A nanobody against a Bradyrhizobium helix-turn-helix regulator

How does a binder grip a surface that mixes greasy side chains, exposed backbone and charges of both signs? This site on a helix-turn-helix transcriptional regulator from Bradyrhizobium poses that problem across a helix and neighbouring strands. All structures and binding changes here are computed, and no measurement confirms them.

Target: MPPPPYMVNGSQIRAARAWLKLSREDLSRDSHVAVRTITTIESGQSVSPRTLADLERALRARGIDFIFENGQPTGIRGPAE

Starting nanobody: QVQLVETGGGLVQTGGSLRLSCKASGRTSRIATTGWFRQAPGKERDFVAKIIWVLDSTTYADSVKGRFTISRDNASNMVYLLMNNLKPEDTAVYYCAASEYAYFTRSEPSDFDYWGQGTQVTVSS

A model of the two together, with the target as the first chain:
């Protein structure tokens, strides 16, 4: 079994929302994560791994790929417009 | 798939300015990042600048910060490199490049999927 995926970060979440043209309110609804918590993550502050996983799952369901290199978050790719 | 065509190169004196243009055509909806690289004779292809389209996030090589500006026009699929205060060491073939990925921390040629044929910029003393 491959190791668990690395945790996404705030830069990736912000980029993913921009790619999908989602408001923080939209993402909150899809992920069940409070808007204030999304704001906290996107500013670079820490939140629980479960919160990050909820956000990641909601964004992947909309076609976002999260890119890691040597365990470091390096980028994203989303669906074509 | 995606074609990139550079224009705007030429001969300019030290201290002068040029604006390079890169027109993207084809399946452009897949492009997430556009950038500029340059290659002087006998040297490796070096990063100059990039812009991540969805974020309007720009990154510059240290050697061009404050002198060069990358920008884009969404309506025309154009990306520009405004080069001010040009120096002889800016002489190179400039390549437009594009990627389907938004890479935040990397600026390597291998990060880019599509390349133009290049345009010569020559800066004389």
């Amino acid at each position: 079994m491959p190791p668990p995926p690395y945790m996404v970060n705030g830069s990736q979440i912000r980029a993913a929302r921009a790619w999908l043209k989602l408001s923080r309110e939209d993402l909150s609804r899809d992920s069940h994560v409070a808007v204030r918590t999304i704001t906290t993550i996107e500013s670079g502050q820490s939140v629980s791994p479960r919160t990050l996983a909820d956000l990641e799952r909601a964004l992947r369901a909309r076609g976002i790929d999260f890119i890691f290199e040597n365990g470091q978050p390096t980028g994203i790719r989303g669906p074509a417009e | 798939q995606v074609q990139l065509v550079e224009t705007g190169g030429g001969l300019v004196q030290t201290g002068g300015s040029l604006r390079l243009s890169c027109k993207a055509s084809g399946r452009t909806s897949r492009i997430a990042t556009t950038g500029w690289f340059r290659q002087a004779p006998g040297k490796e292809r070096d990063f100059v600048a990039k812009i991540i389209w969805v974020l309007d996030s720009t990154t510059y090589a240290d050697s061009v910060k404050g002198r060069f500006t990358i920008s884009r026009d969404n309506a025309s699929n154009m990306v520009y490199l405004l080069m001010n205060n040009l120096k002889p060491e800016d002489t190179a073939v400039y390549y437009c490049a594009a990627s389907e990925y938004a890479y935040f921390t990397r600026s390597e040629p291998s990060d880019f999927d599509y390349w133009g044929q290049g345009t010569q910029v020559t800066v004389s003393s």

Numbering runs sequentially along each chain, without an antibody scheme. Changes are always in the nanobody, and each step is compared with the parent, the best design so far.

In CDR3, Tyr103 grazes the target's strands, while Phe104 packs between helix and strand, its backbone hydrogen-bonded to target Thr74. What does Tyr103Leu/Phe104Arg do to the interaction?

Prediction: It loosens it greatly, leaving no reliable pose. Burying arginine's charge in a largely nonpolar patch is a plausible cost, though either change could be responsible.

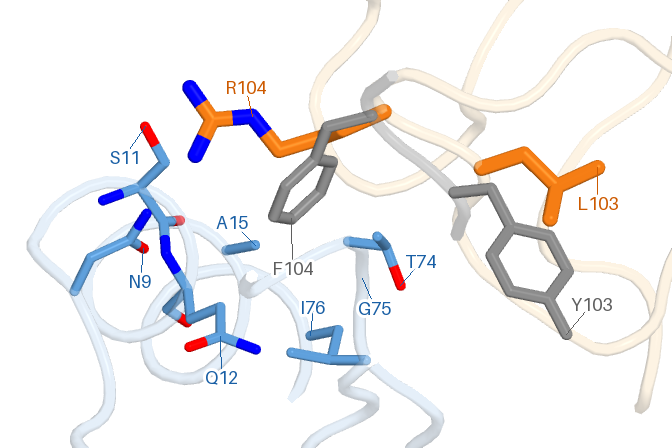
Tyr103Leu/Phe104Arg laid onto the parent's pose near target Ala15 and Thr74, with old side chains gray, new ones orange and target residues blue. These views use one predicted model apiece and draw its polar contacts as dashes; the text counts only contacts that most of the models share.

Ile52 and Trp53, in CDR2, make no steady target contact. Can we order Ile52Val/Trp53Lys without worrying about losing binding?

Prediction: Yes, binding should improve, and this becomes the parent. Lys53 forms a salt bridge with target Glu81, a likely contributor. Val52 stays out of contact, while the nanobody's Leu55 gains packing on target Ala18.

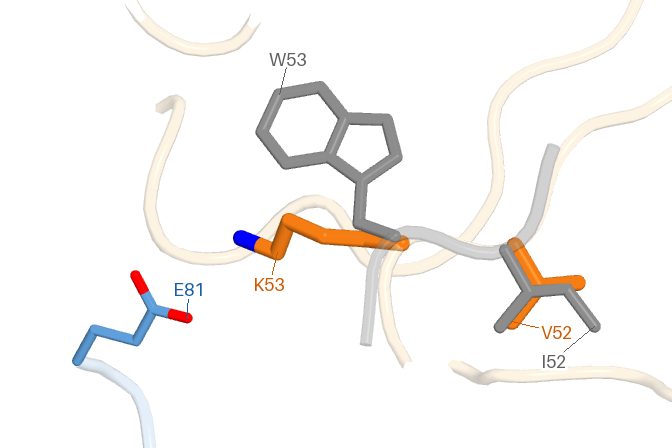
Ile52Val/Trp53Lys with target Glu81.

Phe104 now rests on target Ala15, Gly75 and Ile76, and Asp111 in CDR3 lies near the like-charged target Glu69. How does Phe104Trp/Asp111His compare with the parent?

Prediction: It probably matches the parent, which stays. Trp104 keeps the same contacts, suggesting room for a larger ring. His111 hydrogen-bonds to Glu69, without a net gain for the pair.

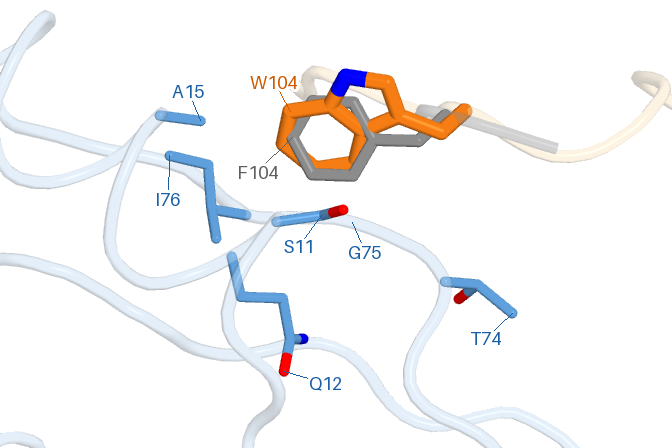
Phe104Trp among target Ala15, Gly75 and Ile76.

Tyr101 in CDR3 lies against target Ile67 and Arg77, hydrogen-bonding to the latter, and Thr105 touches target Thr74. What does Tyr101Phe/Thr105Phe do?

Prediction: It weakens the interaction sharply, and no dependable pose emerges. One change removes a hydroxyl and the other adds bulk beside the strand; this step cannot separate them.

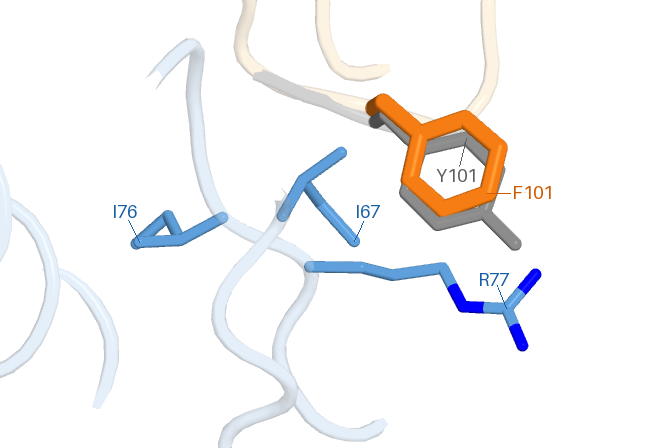
Tyr101Phe beside target Ile67 and Arg77.

Val54 in CDR2 touches the target's helix at Ala15, Ala18 and Trp19. Ala102 in CDR3 packs on target Ile76 and pairs with its backbone. Is Val54Tyr/Ala102Trp safe to order?

Prediction: No, binding likely drops steeply, and the placement is uncertain. Two large rings replace small side chains near the same helix, so either or both may crowd it.

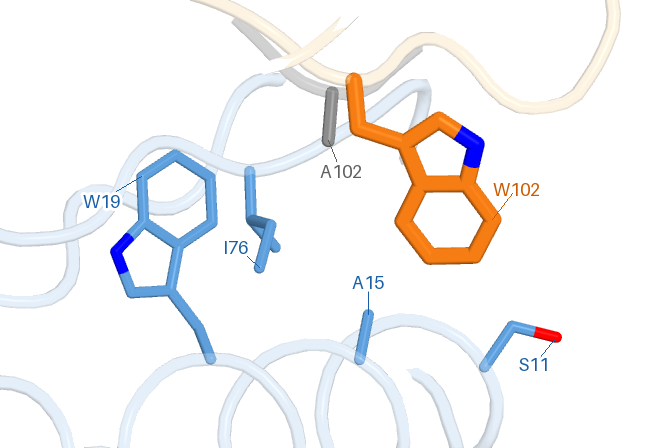
Ala102Trp near target Ala15, Trp19 and Ile76.

With Val54 on that helix and Tyr103 against target Thr74, how does Val54Met/Tyr103Asp measure up?

Prediction: It probably falls far below the parent, with no settled pose. Methionine may fit the helix poorly, or aspartate may be a bad substitute for a ring against the strand.

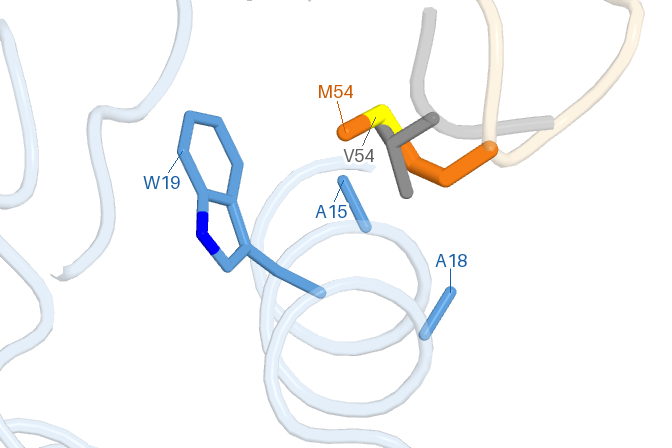
Val54Met by target Ala15, Ala18 and Trp19.

Tyr101 covers target Ile67 and Arg77, and Phe104 covers target Ala15 and Gly75. What happens with Tyr101Pro/Phe104Lys?

Prediction: The interaction loosens drastically, and no convincing complex forms. Proline restricts the backbone next to the strand pairing, and lysine again brings charge to position 104. Either could be costly.

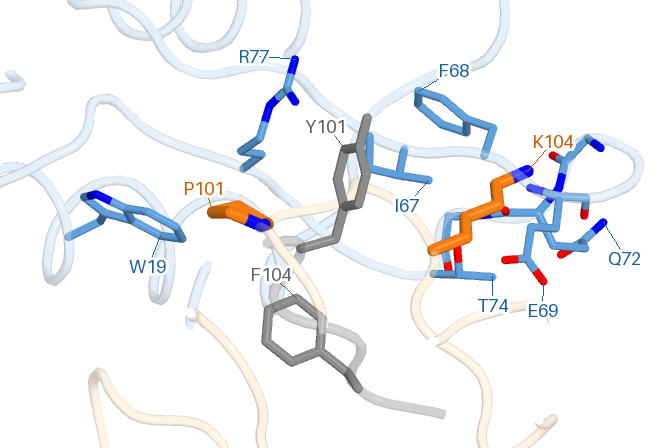
Tyr101Pro/Phe104Lys laid onto the parent's pose, with target Ile67, Thr74 and Arg77.

Take the same two rings, with the same contacts. Can we order Tyr101Phe/Phe104Leu without losing binding?

Prediction: Yes, binding should hold steady, and the parent stays. Phe101 keeps its packing but loses the hydrogen bond. Leu104 reaches target Ser11, Gln12, Ala15 and Gly75. So neither the hydroxyl at 101 nor a ring at 104 seems essential, which casts suspicion on the earlier Thr105Phe.

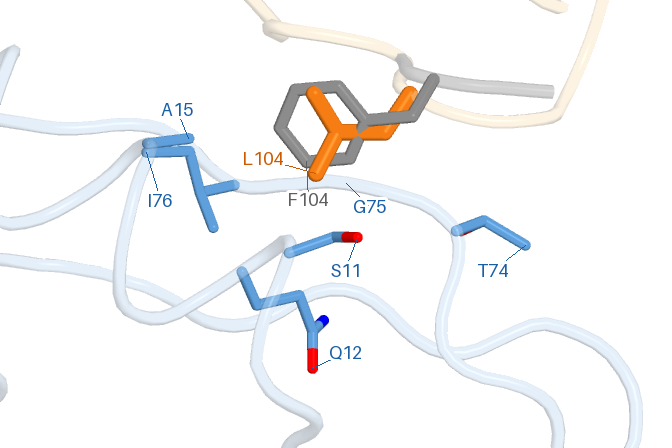
Phe104Leu among target Ser11, Gln12, Ala15 and Gly75.

Tyr103 leans on target Thr74, next to Phe104 in its nonpolar patch. How does Tyr103Ile/Phe104Tyr compare?

Prediction: It probably does far worse, with no trustworthy pose. A buried hydroxyl at 104 may be to blame, but every variant so far without a ring at 103 has also fared badly.

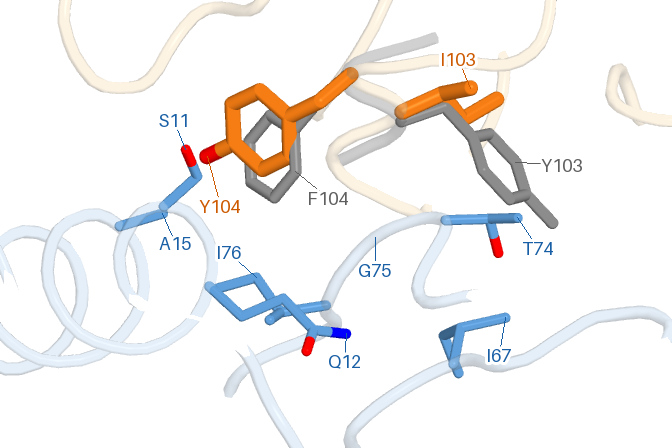
Tyr103Ile/Phe104Tyr near target Ala15, Ile67 and Thr74.

Phe104 pairs with the backbone of target Thr74, which Thr105 also touches. What does Phe104Ile/Thr105Val do?

Prediction: It loosens the interaction. Val105 still touches Thr74 and Ile104 keeps the backbone bond, but Ile104 misses target Ala15, and Leu55 slips off target Ala18. Branching close to the backbone may suit position 104 less well than leucine's shape.

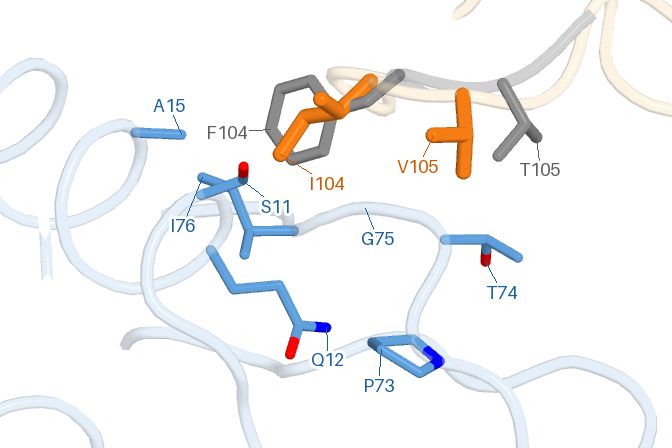
Phe104Ile/Thr105Val near target Ser11, Gln12 and Thr74.

Glu100 in CDR3 forms a salt bridge with target Arg77, and Ala102 sits on target Ile76. Can we safely order Glu100Ser/Ala102Tyr?

Prediction: No, binding likely falls a long way, and the pose is unresolved. Serine cannot supply the charge pair, and tyrosine may bring a hydroxyl into greasy surroundings.

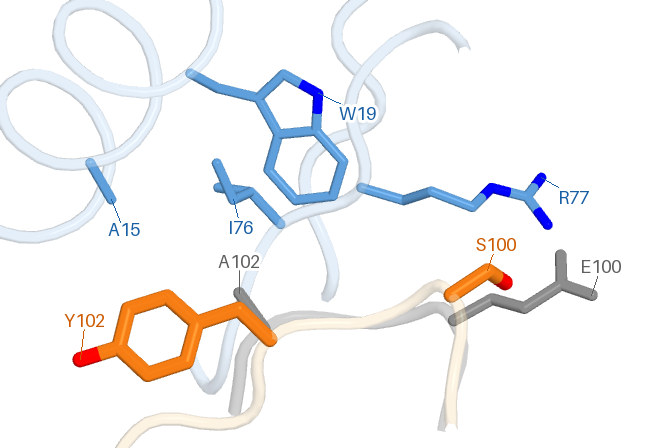
Glu100Ser/Ala102Tyr with target Trp19, Ile76 and Arg77.

Ser57 in CDR2 has no steady partner, while Ala102 touches only target Ile76. How does Ser57Leu/Ala102Trp compare?

Prediction: It probably outperforms the parent by a wide margin, and takes its place. Trp102 keeps the backbone bond and spans target Ala15, Trp19 and Ile76, while Phe104 regains target Ser11. Leu57 makes no steady contact, so filling the nonpolar space between helix and strand is the likelier explanation. The earlier loss with Trp102 now points toward Val54Tyr, or toward the two rings together.

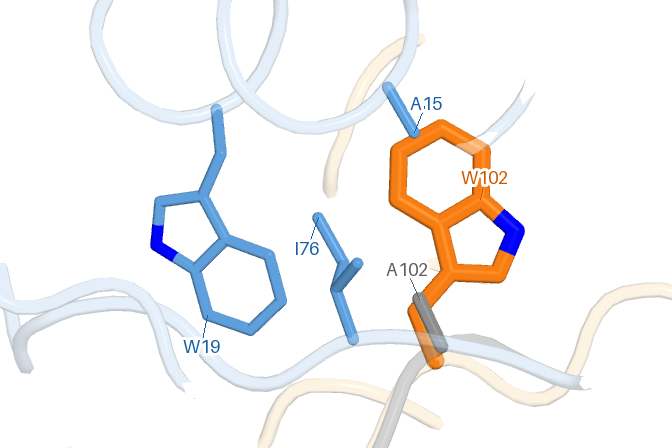
Ala102Trp with target Ala15, Trp19 and Ile76.

Ser29 in CDR1 brushes target Ala80 and Glu81, and Arg106 in CDR3 makes a salt bridge with target Glu69. What does Ser29Ala/Arg106Ser do?

Prediction: It loosens the interaction considerably. Ala29 brushes the same residues, but Ser106 loses contact, and the nanobody's Asp111 again lies near Glu69. Losing the charge pair is the probable cause.

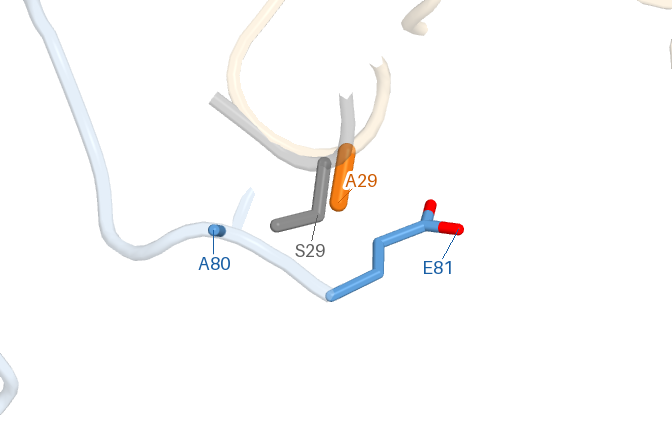
Ser29Ala near target Ala80 and Glu81.

Neither Glu108 nor Asp111 in CDR3 steadily touches the target in this parent. Can we order Glu108Asp/Asp111Val without concern?

Prediction: Yes, binding should improve, and both changes carry forward. Neither new residue makes a steady contact, so the contacts do not explain the gain. Removing a negative charge that can stray toward target Glu69 might help.

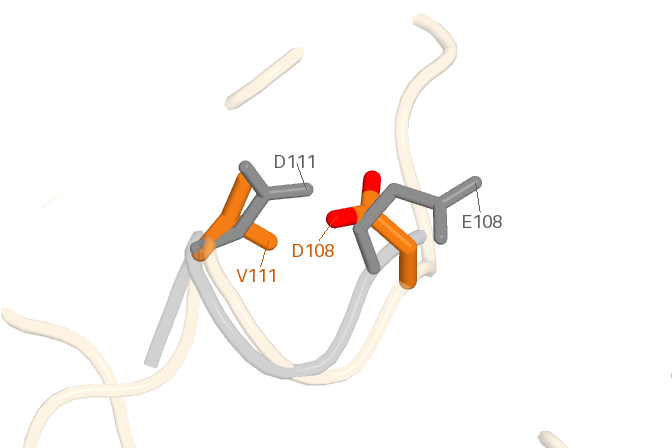
Glu108Asp/Asp111Val, with no target residue close enough to draw.

Leu55 rests on target Ala18, and Trp102 on target Ala15, Trp19 and Ile76. How does Leu55Tyr/Trp102Tyr stand against the parent?

Prediction: It probably ranks far lower, without a credible pose. Both variants with Tyr102 fare badly, suggesting that it cannot stand in for tryptophan, though each carries a second change.

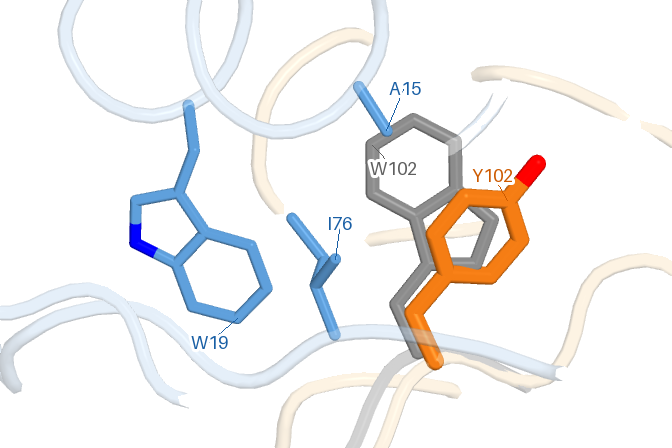
Trp102Tyr beside target Ala15, Trp19 and Ile76.

Val54 packs against target Ala18 and Trp19, while Arg106 pairs with target Glu69. What does Val54Thr/Arg106Glu do?

Prediction: It greatly weakens the interaction, and the pose becomes unreliable. Glu106 would face a like charge, and Thr54 would put a hydroxyl against a nonpolar surface. Both may contribute.

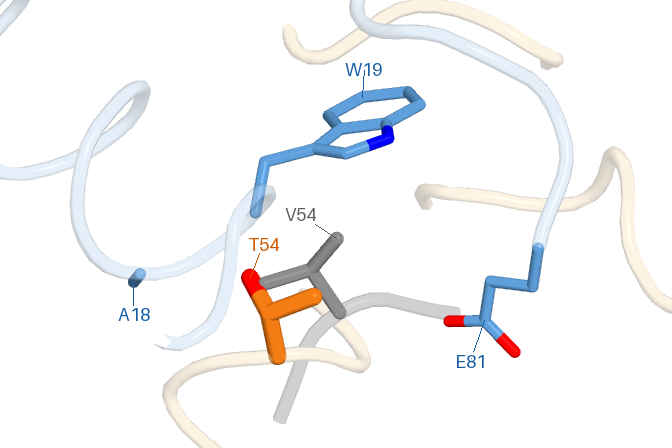
Val54Thr near target Ala18 and Trp19.

Trp102 bridges the target's helix and strand, and Tyr103 touches target Ile67 and Thr74. Is Trp102Ala/Tyr103Phe safe to order?

Prediction: No, binding likely drops sharply. Ala102 holds Ile76 but loses Ala15 and Trp19, Phe103 keeps only Thr74, and the salt bridge from Glu100 to target Arg77 disappears. This supports a major role for Trp102, although Tyr103Phe may share the cost.

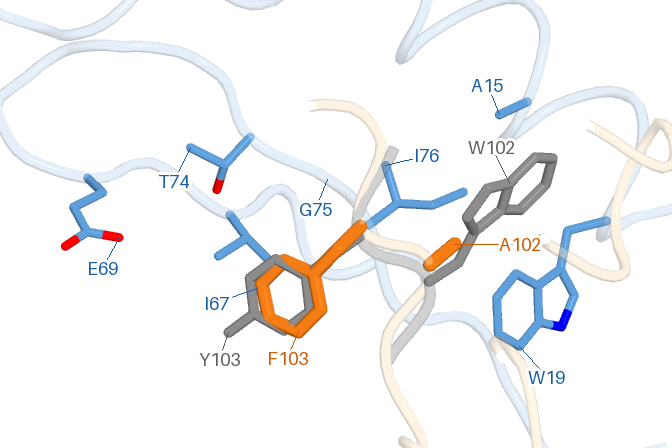
Trp102Ala/Tyr103Phe with target Ala15, Trp19, Ile67 and Thr74.

The best design therefore carries Ile52Val/Trp53Lys, Ser57Leu/Ala102Trp and Glu108Asp/Asp111Val. It is predicted to bind far better than the start, with a confidently modelled interface.

Final nanobody: QVQLVETGGGLVQTGGSLRLSCKASGRTSRIATTGWFRQAPGKERDFVAKIVKVLDLTTYADSVKGRFTISRDNASNMVYLLMNNLKPEDTAVYYCAASEYWYFTRSDPSVFDYWGQGTQVTVSS

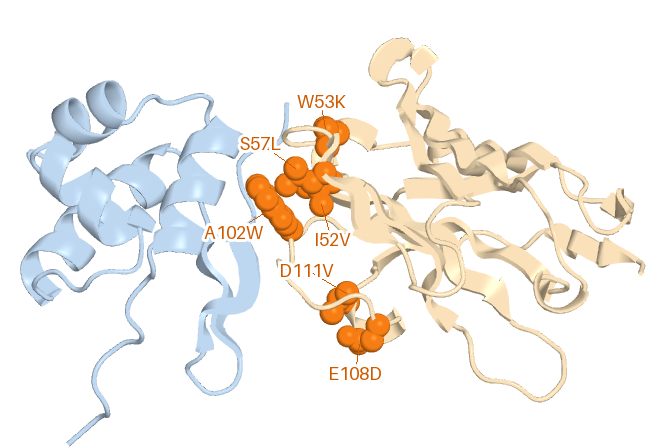
The final complex, with the target pale blue, the nanobody pale orange and side chains that differ from the start as orange spheres.

What, then, does this target want? The predictions favor a CDR3 that pairs its backbone with target Thr74 and Ile76 and covers the adjoining surface. That means tryptophan at 102, tyrosine or phenylalanine at 101, tyrosine at 103, and phenylalanine, tryptophan or leucine at 104. In CDR2, they favor keeping Val54 and Leu55 against the target's helix.

Around this core they favor complementary charges: Glu100 for target Arg77, Arg106 for target Glu69, and Lys53 near target Glu81, although that last contact is only packing in the final model.

They disfavor charged or polar groups at 104, losing the ring at 103, tyrosine at 102, a bulky ring at 105, and replacing Val54 or Arg106. Because the changes come in pairs, each of these preferences remains an inference.